# Designing an antibody Fv against a plant EF1B exchange domain

The starting design is an antibody Fv, a pair of heavy-chain and light-chain variable domains, set against the strands and neighbouring loops of its target. That target is a monocot (Liliopsida) protein containing the guanine nucleotide exchange domain of translation elongation factor EF1B beta/delta.

Target sequence: MAGQKLSVLLDVKPWDDETDMVKLEEAVRSVKMEGLTWGASKLVPVGFGMNKLQIMMTVVDDLVCVDDLVEDHLCAEPVNEYVQSCDIASFNKICKCFRA

Starting design: VH: EVKLHQSGAELVNPGASVKISCKAPGYDFALTDVEWVKQRPGHGLEWIGEILPGRGITNYNEKFKDKATFTADTSSNTAYMQLSSLTSDDSAVYYCAKEDFKYWGQGTTVTVSS VL: DIELTQSPSSMYASLGERVTITCKASQDIYGVLNWFQQKPGKSPKTLIYHADFLGDGVPSRFSGSGSGQDYSLIISSLEFEDMGIYYCLQDNYDPYTFGGGTKLELK

Backbone model:
Amino acid sequence: MAGQKLSVLLDVKPWDDETDMVKLEEAVRSVKMEGLTWGASKLVPVGFGMNKLQIMMTVVDDLVCVDDLVEDHLCAEPVNEYVQSCDIASFNKICKCFRA
Amino acid sequence: EVKLHQSGAELVNPGASVKISCKAPGYDFALTDVEWVKQRPGHGLEWIGEILPGRGITNYNEKFKDKATFTADTSSNTAYMQLSSLTSDDSAVYYCAKEDFKYWGQGTTVTVSS
Amino acid sequence: DIELTQSPSSMYASLGERVTITCKASQDIYGVLNWFQQKPGKSPKTLIYHADFLGDGVPSRFSGSGSGQDYSLIISSLEFEDMGIYYCLQDNYDPYTFGGGTKLELK
């Protein structure tokens, strides 16, 4: 039985105003794993000439732990060349677990 | 312009089975669900279910659990839906979709003769 | 099952008009609502993801809004190629369900 799917909005912040946001989005979308579907995105101004990437993803809860995805993939090498931080802006359902 | 490619139209007898294919070129096929949708004129659209091809995990709409069977072949990037015990109510256009309905197949018309 | 009620079921509009199509869910679906367009004899084309994210290559005259149970698709200035049937889809809760459609015709 497949687990439930979660729709998660991520706020992805670059290191600085000189960070190539196209490359940042490419790096984020390059993360592949079973049960992870990347959705639509947009750039949102955050001041001082900087933008953040707001990006949707859908995850199969039994296969993808959102906290691990953020810590081990989005905020790790090689993606952290572009990504300073990644925060969960919203999600549509309570995750069954934040796996260790 | 990414499109999923579905197998061609089928004219079948009542009680028979049909197997529709859906080929997903250029994707990470195994990692994301393939969705199946039924469209009948005047009856709108119905979600049949989905398969996650890498593990073969299926999720069926209860209405279709005894009608539809999903399989996938990751070596050919092709998903399949078999419809069994066909009746006139199964006459419809059937679509596959991927990436949370971002990409759709062209549809496969199934006509059950009576 | 989540019922999606689209309004109107059909409508006529003139070129250049602002068109609004609504989709009401029977319970909160937390913005997990998609809009797609279907032209006669063609497969659906997804216009809007997750209430308000515009799809790639979709003209900017299309936009979406809403939350909770109430969602809208907006065409800011109707073009000839916008004729067709518009559907909403919720994929938050199993089974995923579609609205009944809105047929958009030119006056």

Nobody has measured binding here, so every structure and outcome is a computed prediction. Numbering runs sequentially along each chain.

Heavy-chain Asp33, Glu35 and Glu50 form salt bridges with target Lys5, to which light-chain Tyr96 hydrogen-bonds. Heavy-chain Asp28, Leu31, Leu52 and Arg55 line the target loop from Lys32 to Gly35, while heavy-chain Thr32, Glu99 and Asp100 meet target Thr37. Light-chain Tyr49, His50 and Phe53 cover the strands around target Ala40 and Met56.

Each trial mutates the reference, meaning the best design so far, and is compared with it. Only improvements are carried forward.

## 1. Light-chain Y30F

Is it true, as a colleague thinks, that light-chain Y30F binds more poorly than the reference?

Result: No, predicted binding is comparable, and the reference stays. Tyrosine and phenylalanine both just graze target Asn92, so the hydroxyl appears to contribute little.

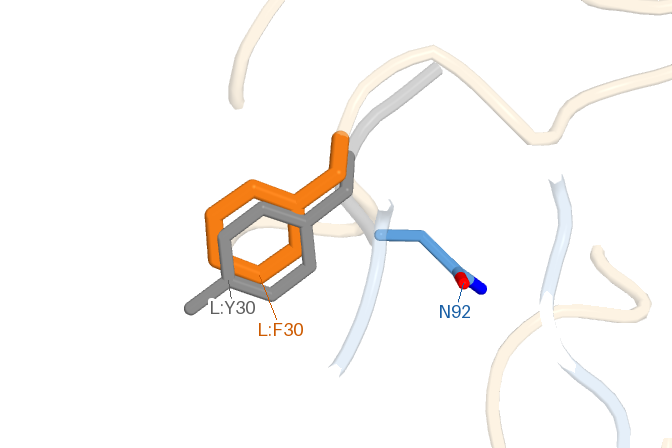
Light-chain Y30F beside target Asn92, with the old side chain gray, the new one orange and the target blue. The close-ups each come from a single predicted structure, whose polar contacts are dashed; the discussion ignores those that don't recur across predictions.

## 2. Heavy-chain R55S and light-chain Y30N

In deciding what to keep, should we expect worse binding from heavy-chain R55S with light-chain Y30N?

Result: No, predicted binding is about the same. Heavy-chain Ser55 gives up arginine's salt bridge to target Glu34 and its contact with target Leu63, but hydrogen-bonds to that glutamate through both side chain and backbone, which may compensate. Light-chain Asn30 only skims target Phe91 and Asn92.

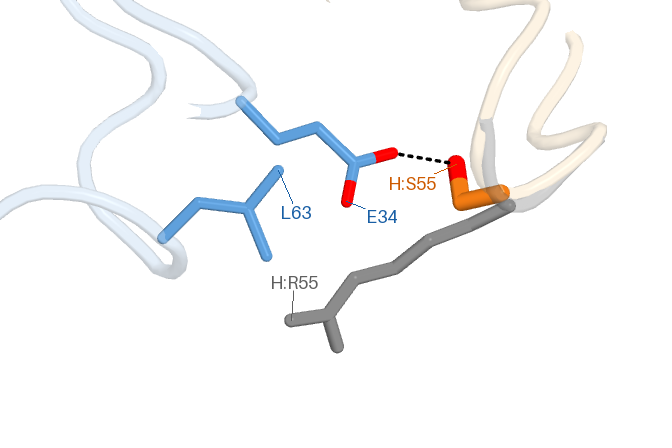
Heavy-chain R55S with target Glu34 and Leu63.

## 3. Light-chain F53H and N92I

Can light-chain F53H with N92I be regarded as beneficial for engaging the target?

Result: No, the pair is predicted to be highly detrimental. In the reference, light-chain Phe53 lies against target Leu9, Met56 and Ala40 through Lys42, while light-chain Asn92 hydrogen-bonds to target Asn92. Histidine is more polar than phenylalanine and isoleucine's side chain cannot hydrogen-bond, so either could hurt, but the variant cannot be placed reliably.

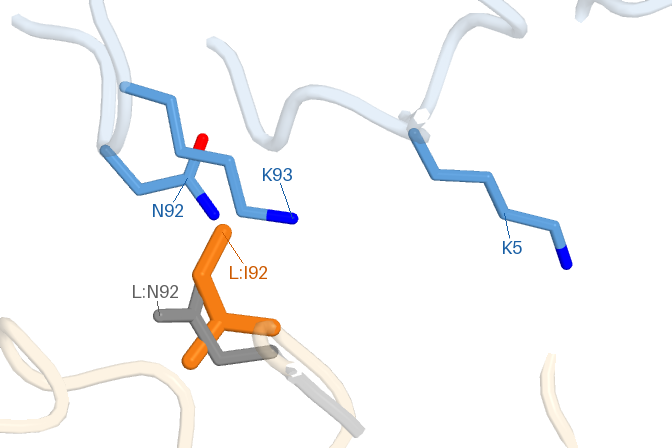
Light-chain N92I, laid onto the earlier design's pose, with target Lys5, Asn92 and Lys93.

## 4. Heavy-chain D28T

True or false: with heavy-chain D28T, the Fv no longer binds as well as the reference.

Result: False; it is predicted to bind about as well. Threonine still touches target Lys32 but loses aspartate's salt bridge, suggesting that this charge pair is dispensable.

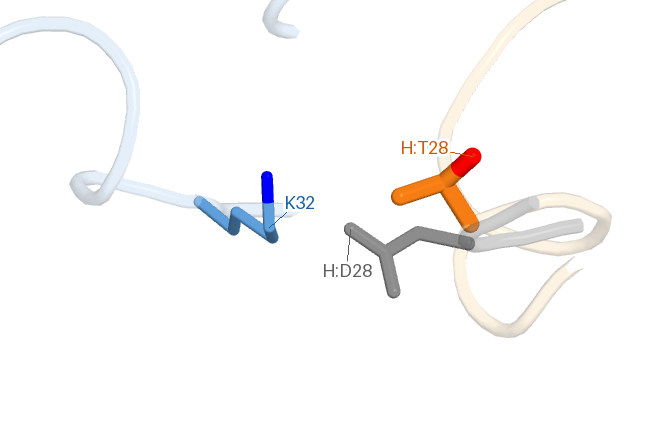
Heavy-chain D28T with target Lys32.

## 5. Heavy-chain D33R and D100Y

Are heavy-chain D33R and D100Y tolerated without loss of affinity?

Result: No, predicted affinity falls sharply. Arginine puts a positive charge beside target Lys5, which loses its salt bridges to heavy-chain positions 33, 35 and 50, though it gains one to light-chain Asp91. Heavy-chain Tyr100 touches target Lys5, Met56 and Thr58 but lacks aspartate's hydrogen bond to that threonine. Disruption of the acidic cluster is a likely cause, although neither mutation is tested alone.

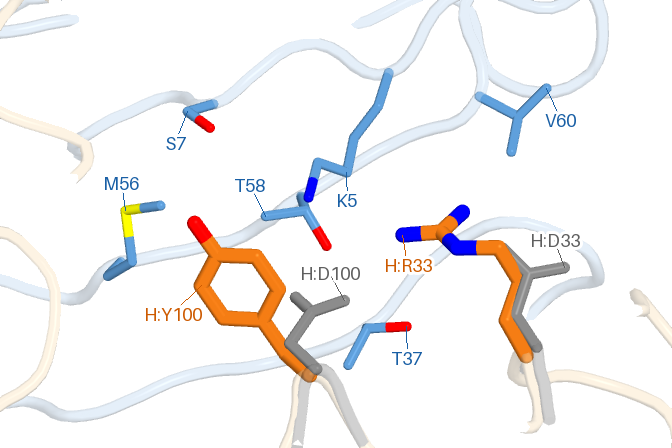
Heavy-chain D100Y and D33R with target Lys5, Ser7, Thr37, Met56, Thr58 and Val60.

## 6. Heavy-chain L31Y and L52M

A colleague suspects that heavy-chain L31Y with L52M weakens binding. Is that so?

Result: Yes, modelled binding is far poorer. In the reference, heavy-chain Leu31 rests along target Lys32, Met33 and Glu34, and heavy-chain Leu52 touches the same glutamate. Tyrosine may be too bulky for this loop, but without a dependable structure of the variant, that remains a guess.

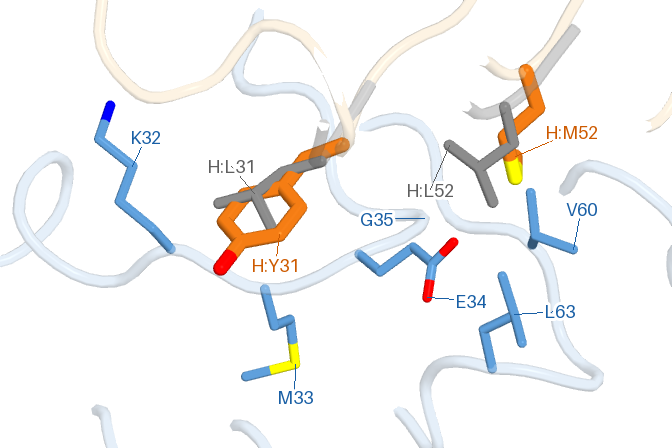
Heavy-chain L31Y and L52M with target Lys32 through Gly35, Val60 and Leu63.

## 7. Heavy-chain L31G and E99W

As we sort the designs, should heavy-chain L31G with E99W bind worse than the reference?

Result: Yes, it is expected to bind far worse, and no clear binding arrangement emerges. Glycine removes the side chain that lies along target Lys32 to Glu34, while tryptophan puts a large ring where glutamate meets target Thr37. Lost packing, crowding or both could be responsible.

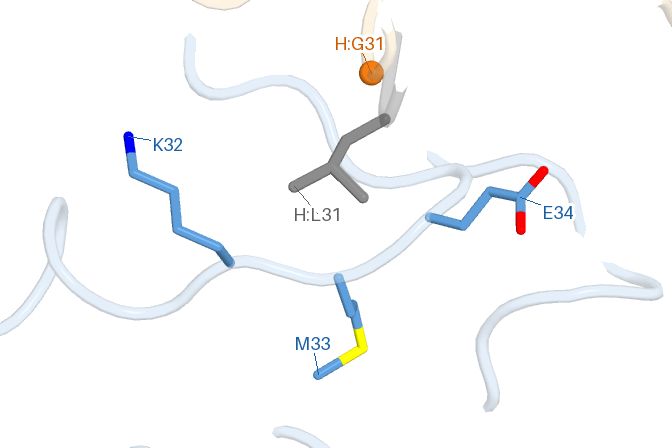
Heavy-chain L31G with target Lys32, Met33 and Glu34.

## 8. Heavy-chain D28N and T32L

Do heavy-chain D28N and T32L benefit engagement of the target?

Result: No, they are computed to be very harmful, and the variant's placement is uncertain. Asparagine cannot keep the salt bridge to target Lys32, but trial 4 loses that harmlessly. Suspicion therefore leans toward leucine, which replaces a small polar side chain against target Thr37, though the pairing prevents a firm verdict.

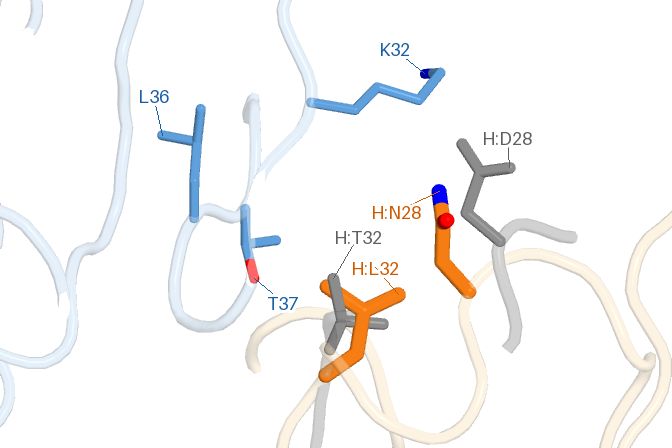
Heavy-chain T32L and D28N with target Lys32, Leu36 and Thr37.

## 9. Heavy-chain A30S and light-chain Y96R

True or false: heavy-chain A30S with light-chain Y96R binds less well than the reference.

Result: True, predicted binding is weaker. Light-chain Arg96 replaces a hydrogen bond to target Lys5 with a nearby positive charge, which probably repels it. Heavy-chain position 30 hardly reaches target Glu34 as either alanine or serine.

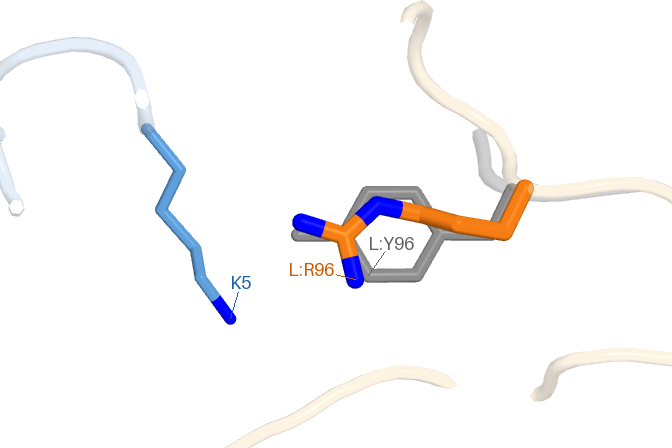
Light-chain Y96R with target Lys5.

## 10. Heavy-chain R55K and light-chain Y30N

Can the Fv accept heavy-chain R55K and light-chain Y30N without losing affinity?

Result: Yes, predicted affinity even improves, and this becomes the reference. Heavy-chain Lys55 keeps arginine's salt bridge and backbone hydrogen bond to target Glu34, plus its contact with target Leu63. Light-chain Asn30 now settles against target Asn92 and hydrogen-bonds to its backbone. That bond may help, but Y30N brings no gain alongside serine in trial 2, so the benefit may depend on the combination.

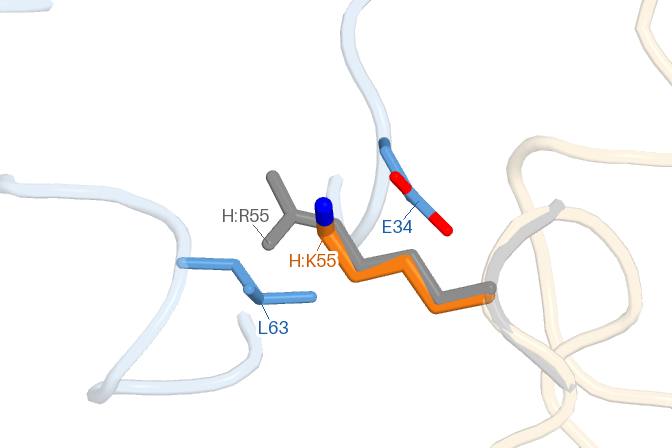
Heavy-chain R55K with target Glu34 and Leu63.

## 11. Heavy-chain L31V

Would you agree with a colleague that heavy-chain L31V binds more poorly than the reference?

Result: Yes, predicted binding is much poorer. Valine keeps the backbone hydrogen bond with target Gly35 and still touches target Met33 and Glu34, but no longer reaches target Lys32. Leucine's length and shape seem to matter, though the penalty is large for so small a change in contacts.

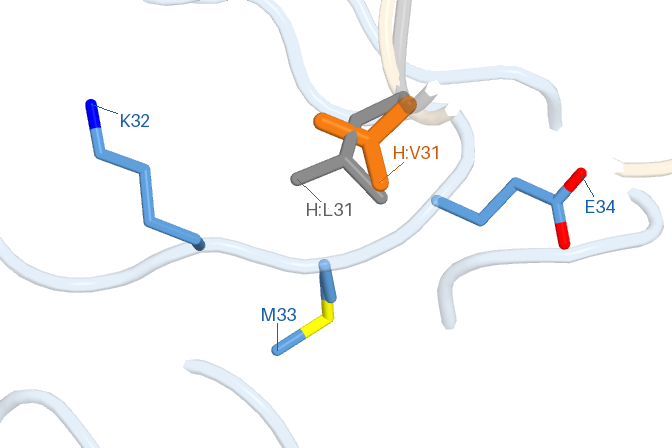
Heavy-chain L31V with target Lys32, Met33 and Glu34.

## 12. Heavy-chain K55L and light-chain Y93D

When choosing designs, should we expect heavy-chain K55L with light-chain Y93D to bind worse?

Result: Yes, predicted binding is far worse, with no trustworthy placement. Leucine cannot form lysine's salt bridge to target Glu34, and aspartate removes the ring that light-chain Tyr93 lays against target Lys93. Either loss could matter.

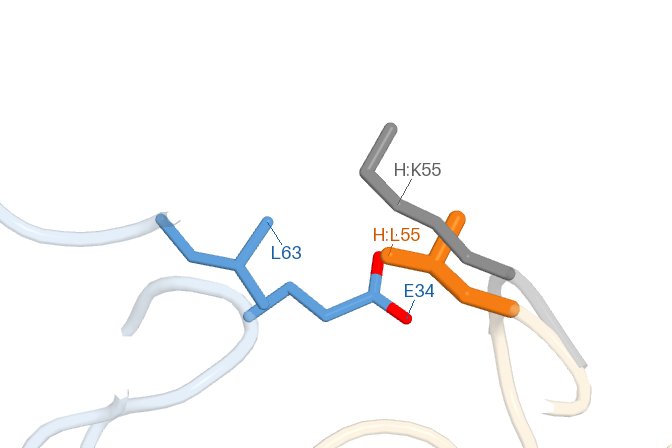
Heavy-chain K55L with target Glu34 and Leu63.

## 13. Heavy-chain T32I and N59M

Can heavy-chain T32I with N59M be counted as beneficial?

Result: No, the modelled effect is strongly detrimental. Heavy-chain Ile32 still meets target Thr37, but its neighbour Leu31 loses target Lys32, echoing trial 11. Heavy-chain Met59 also drops asparagine's contact with target Met1. The larger isoleucine may shift its own loop, although its effect is not isolated.

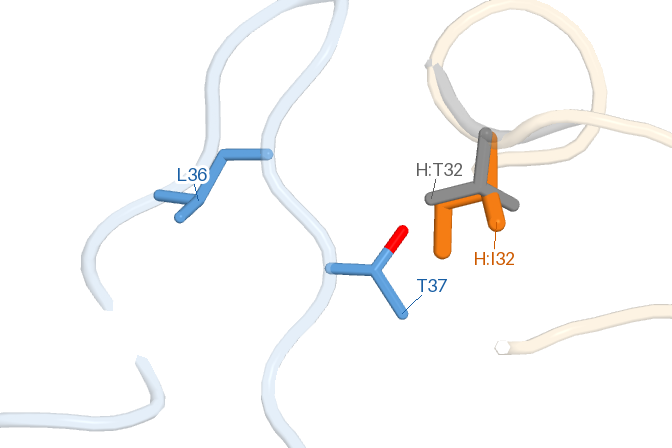
Heavy-chain T32I with target Leu36 and Thr37.

## 14. Heavy-chain K55D

True or false: with heavy-chain K55D, binding falls below that of the reference.

Result: True, the Fv is predicted to bind less well. The backbone hydrogen bond to target Glu34 survives, but the salt bridge gives way to neighbouring negative charges, and contact with target Leu63 disappears. Repulsion and shorter reach plausibly explain the loss.

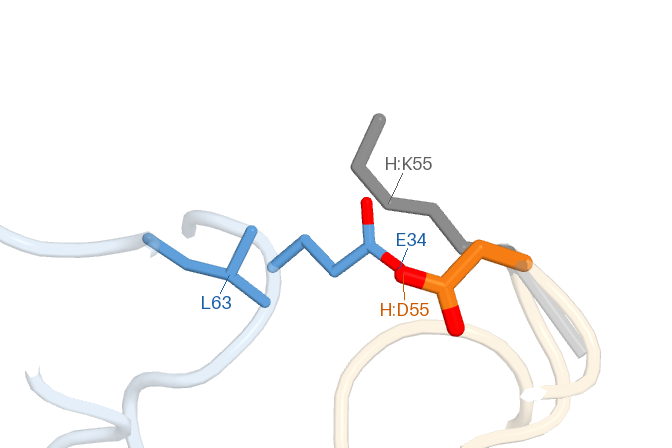
Heavy-chain K55D with target Glu34 and Leu63.

## 15. Heavy-chain I57L and D100E

Are heavy-chain I57L and D100E tolerated with affinity intact?

Result: No, computed affinity drops. Heavy-chain Glu100 keeps the hydrogen bond to target Thr58, but both it and heavy-chain Glu99 lose target Thr37. Heavy-chain position 57 trades target Met1 for Phe98, Arg99 and Ala100 at the target's other end. These new contacts apparently fail to offset the losses.

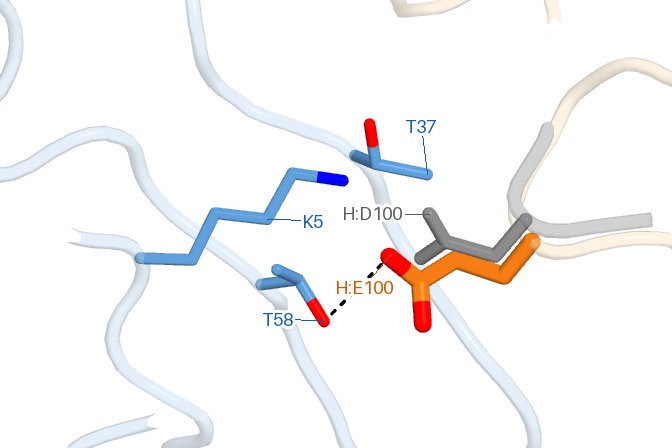
Heavy-chain D100E with target Lys5, Thr37 and Thr58.

## 16. Light-chain Y49F

Is it true, as a colleague supposes, that light-chain Y49F weakens binding?

Result: No, predicted binding is stronger, and the mutation joins the reference. This framework residue rests against target Ala40 before and after. Shedding the hydroxyl may suit that nonpolar neighbour, but the contacts themselves do not explain the gain.

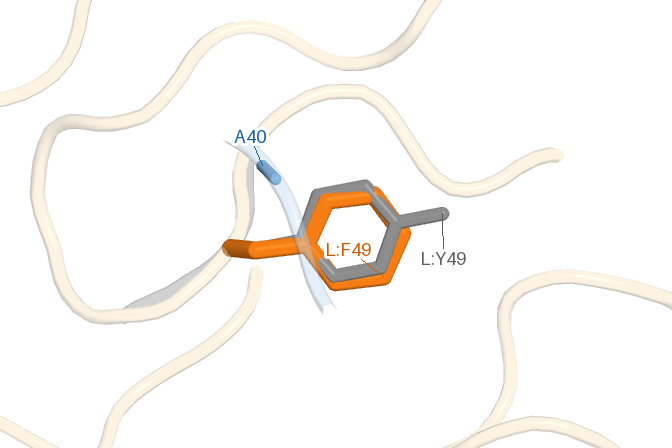
Light-chain Y49F with target Ala40.

## 17. Heavy-chain A30V and G54L

In weighing what to keep, should we expect heavy-chain A30V with G54L to bind worse?

Result: Yes, it is predicted to be worse than the reference. Both original residues only brush target Glu34. Heavy-chain Val30 makes no lasting contact, while heavy-chain Leu54 presses against the glutamate. Neighbouring heavy-chain Lys55 loses its backbone hydrogen bond to target Glu34 and its contact with target Leu63, suggesting that added bulk displaces the binder's loop.

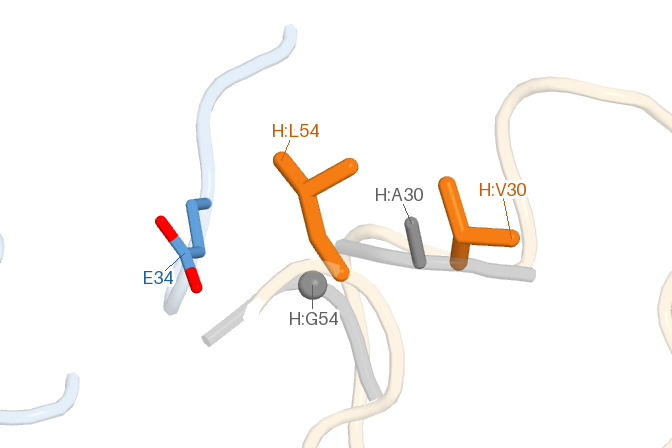
Heavy-chain G54L and A30V with target Glu34.

## 18. Heavy-chain A30S and E50W

Can heavy-chain A30S with E50W be regarded as beneficial for engagement?

Result: Yes, the pair is predicted to be beneficial and enters the reference. Heavy-chain Trp50 exchanges a salt bridge with target Lys5 for broad contact with target Gly3, Gln4, Lys5 and Val60, and heavy-chain Leu52 gains target Gly35 and Val60. Heavy-chain Ser30 remains marginal to the interface, so tryptophan is the likelier contributor, though it is not tested alone.

The new packing seems to outweigh other losses too. Heavy-chain Lys55 gives up its salt bridge to target Glu34, and target Asn92 loses its hydrogen bond from light-chain Asn30 and its contact with light-chain Val32.

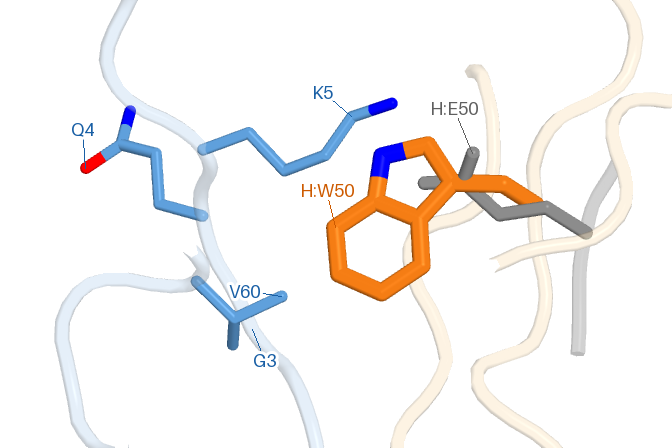
Heavy-chain E50W with target Gly3, Gln4, Lys5 and Val60.

## The best design and what the target wants

The best design comes from trial 18 and carries heavy-chain A30S, E50W and R55K with light-chain Y30N and Y49F. It is predicted to bind far better than the start, with a confidently modelled interface.

Final design: VH: EVKLHQSGAELVNPGASVKISCKAPGYDFSLTDVEWVKQRPGHGLEWIGWILPGKGITNYNEKFKDKATFTADTSSNTAYMQLSSLTSDDSAVYYCAKEDFKYWGQGTTVTVSS VL: DIELTQSPSSMYASLGERVTITCKASQDINGVLNWFQQKPGKSPKTLIFHADFLGDGVPSRFSGSGSGQDYSLIISSLEFEDMGIYYCLQDNYDPYTFGGGTKLELK

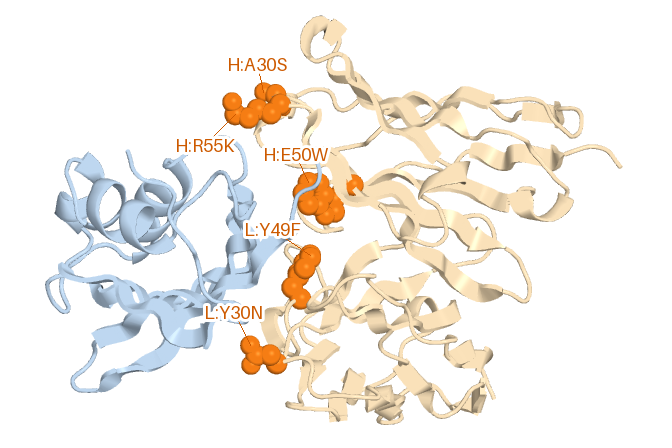
The whole final complex, with the target pale blue, the binder pale orange and side chains that differ from the start as orange spheres.

Around target Lys5, the predictions favor acidic side chains at heavy-chain positions 33, 35 and 100, together with a large aromatic at 50. Heavy-chain Asp100 also reaches target Thr37 and Thr58, and variants that enlarge it fare worse.

Along the target loop from Lys32 to Gly35, they favor heavy-chain Leu31 and Leu52, with small neighbours at Thr32 and Gly54. Lysine suits heavy-chain position 55, although its salt bridge, like that of heavy-chain Asp28, appears optional. Over target Ala40 and Met56, they favor nonpolar rings at light-chain positions 49 and 53, while target Asn92 is met by a hydrogen-bonding asparagine at light-chain position 92.

The clearest things to avoid are shortening heavy-chain Leu31 and placing an acid at heavy-chain position 55. With less certainty, because the mutations come in pairs, the predictions also disfavor arginine beside target Lys5 and bulkier side chains at heavy-chain positions 31, 32 and 54.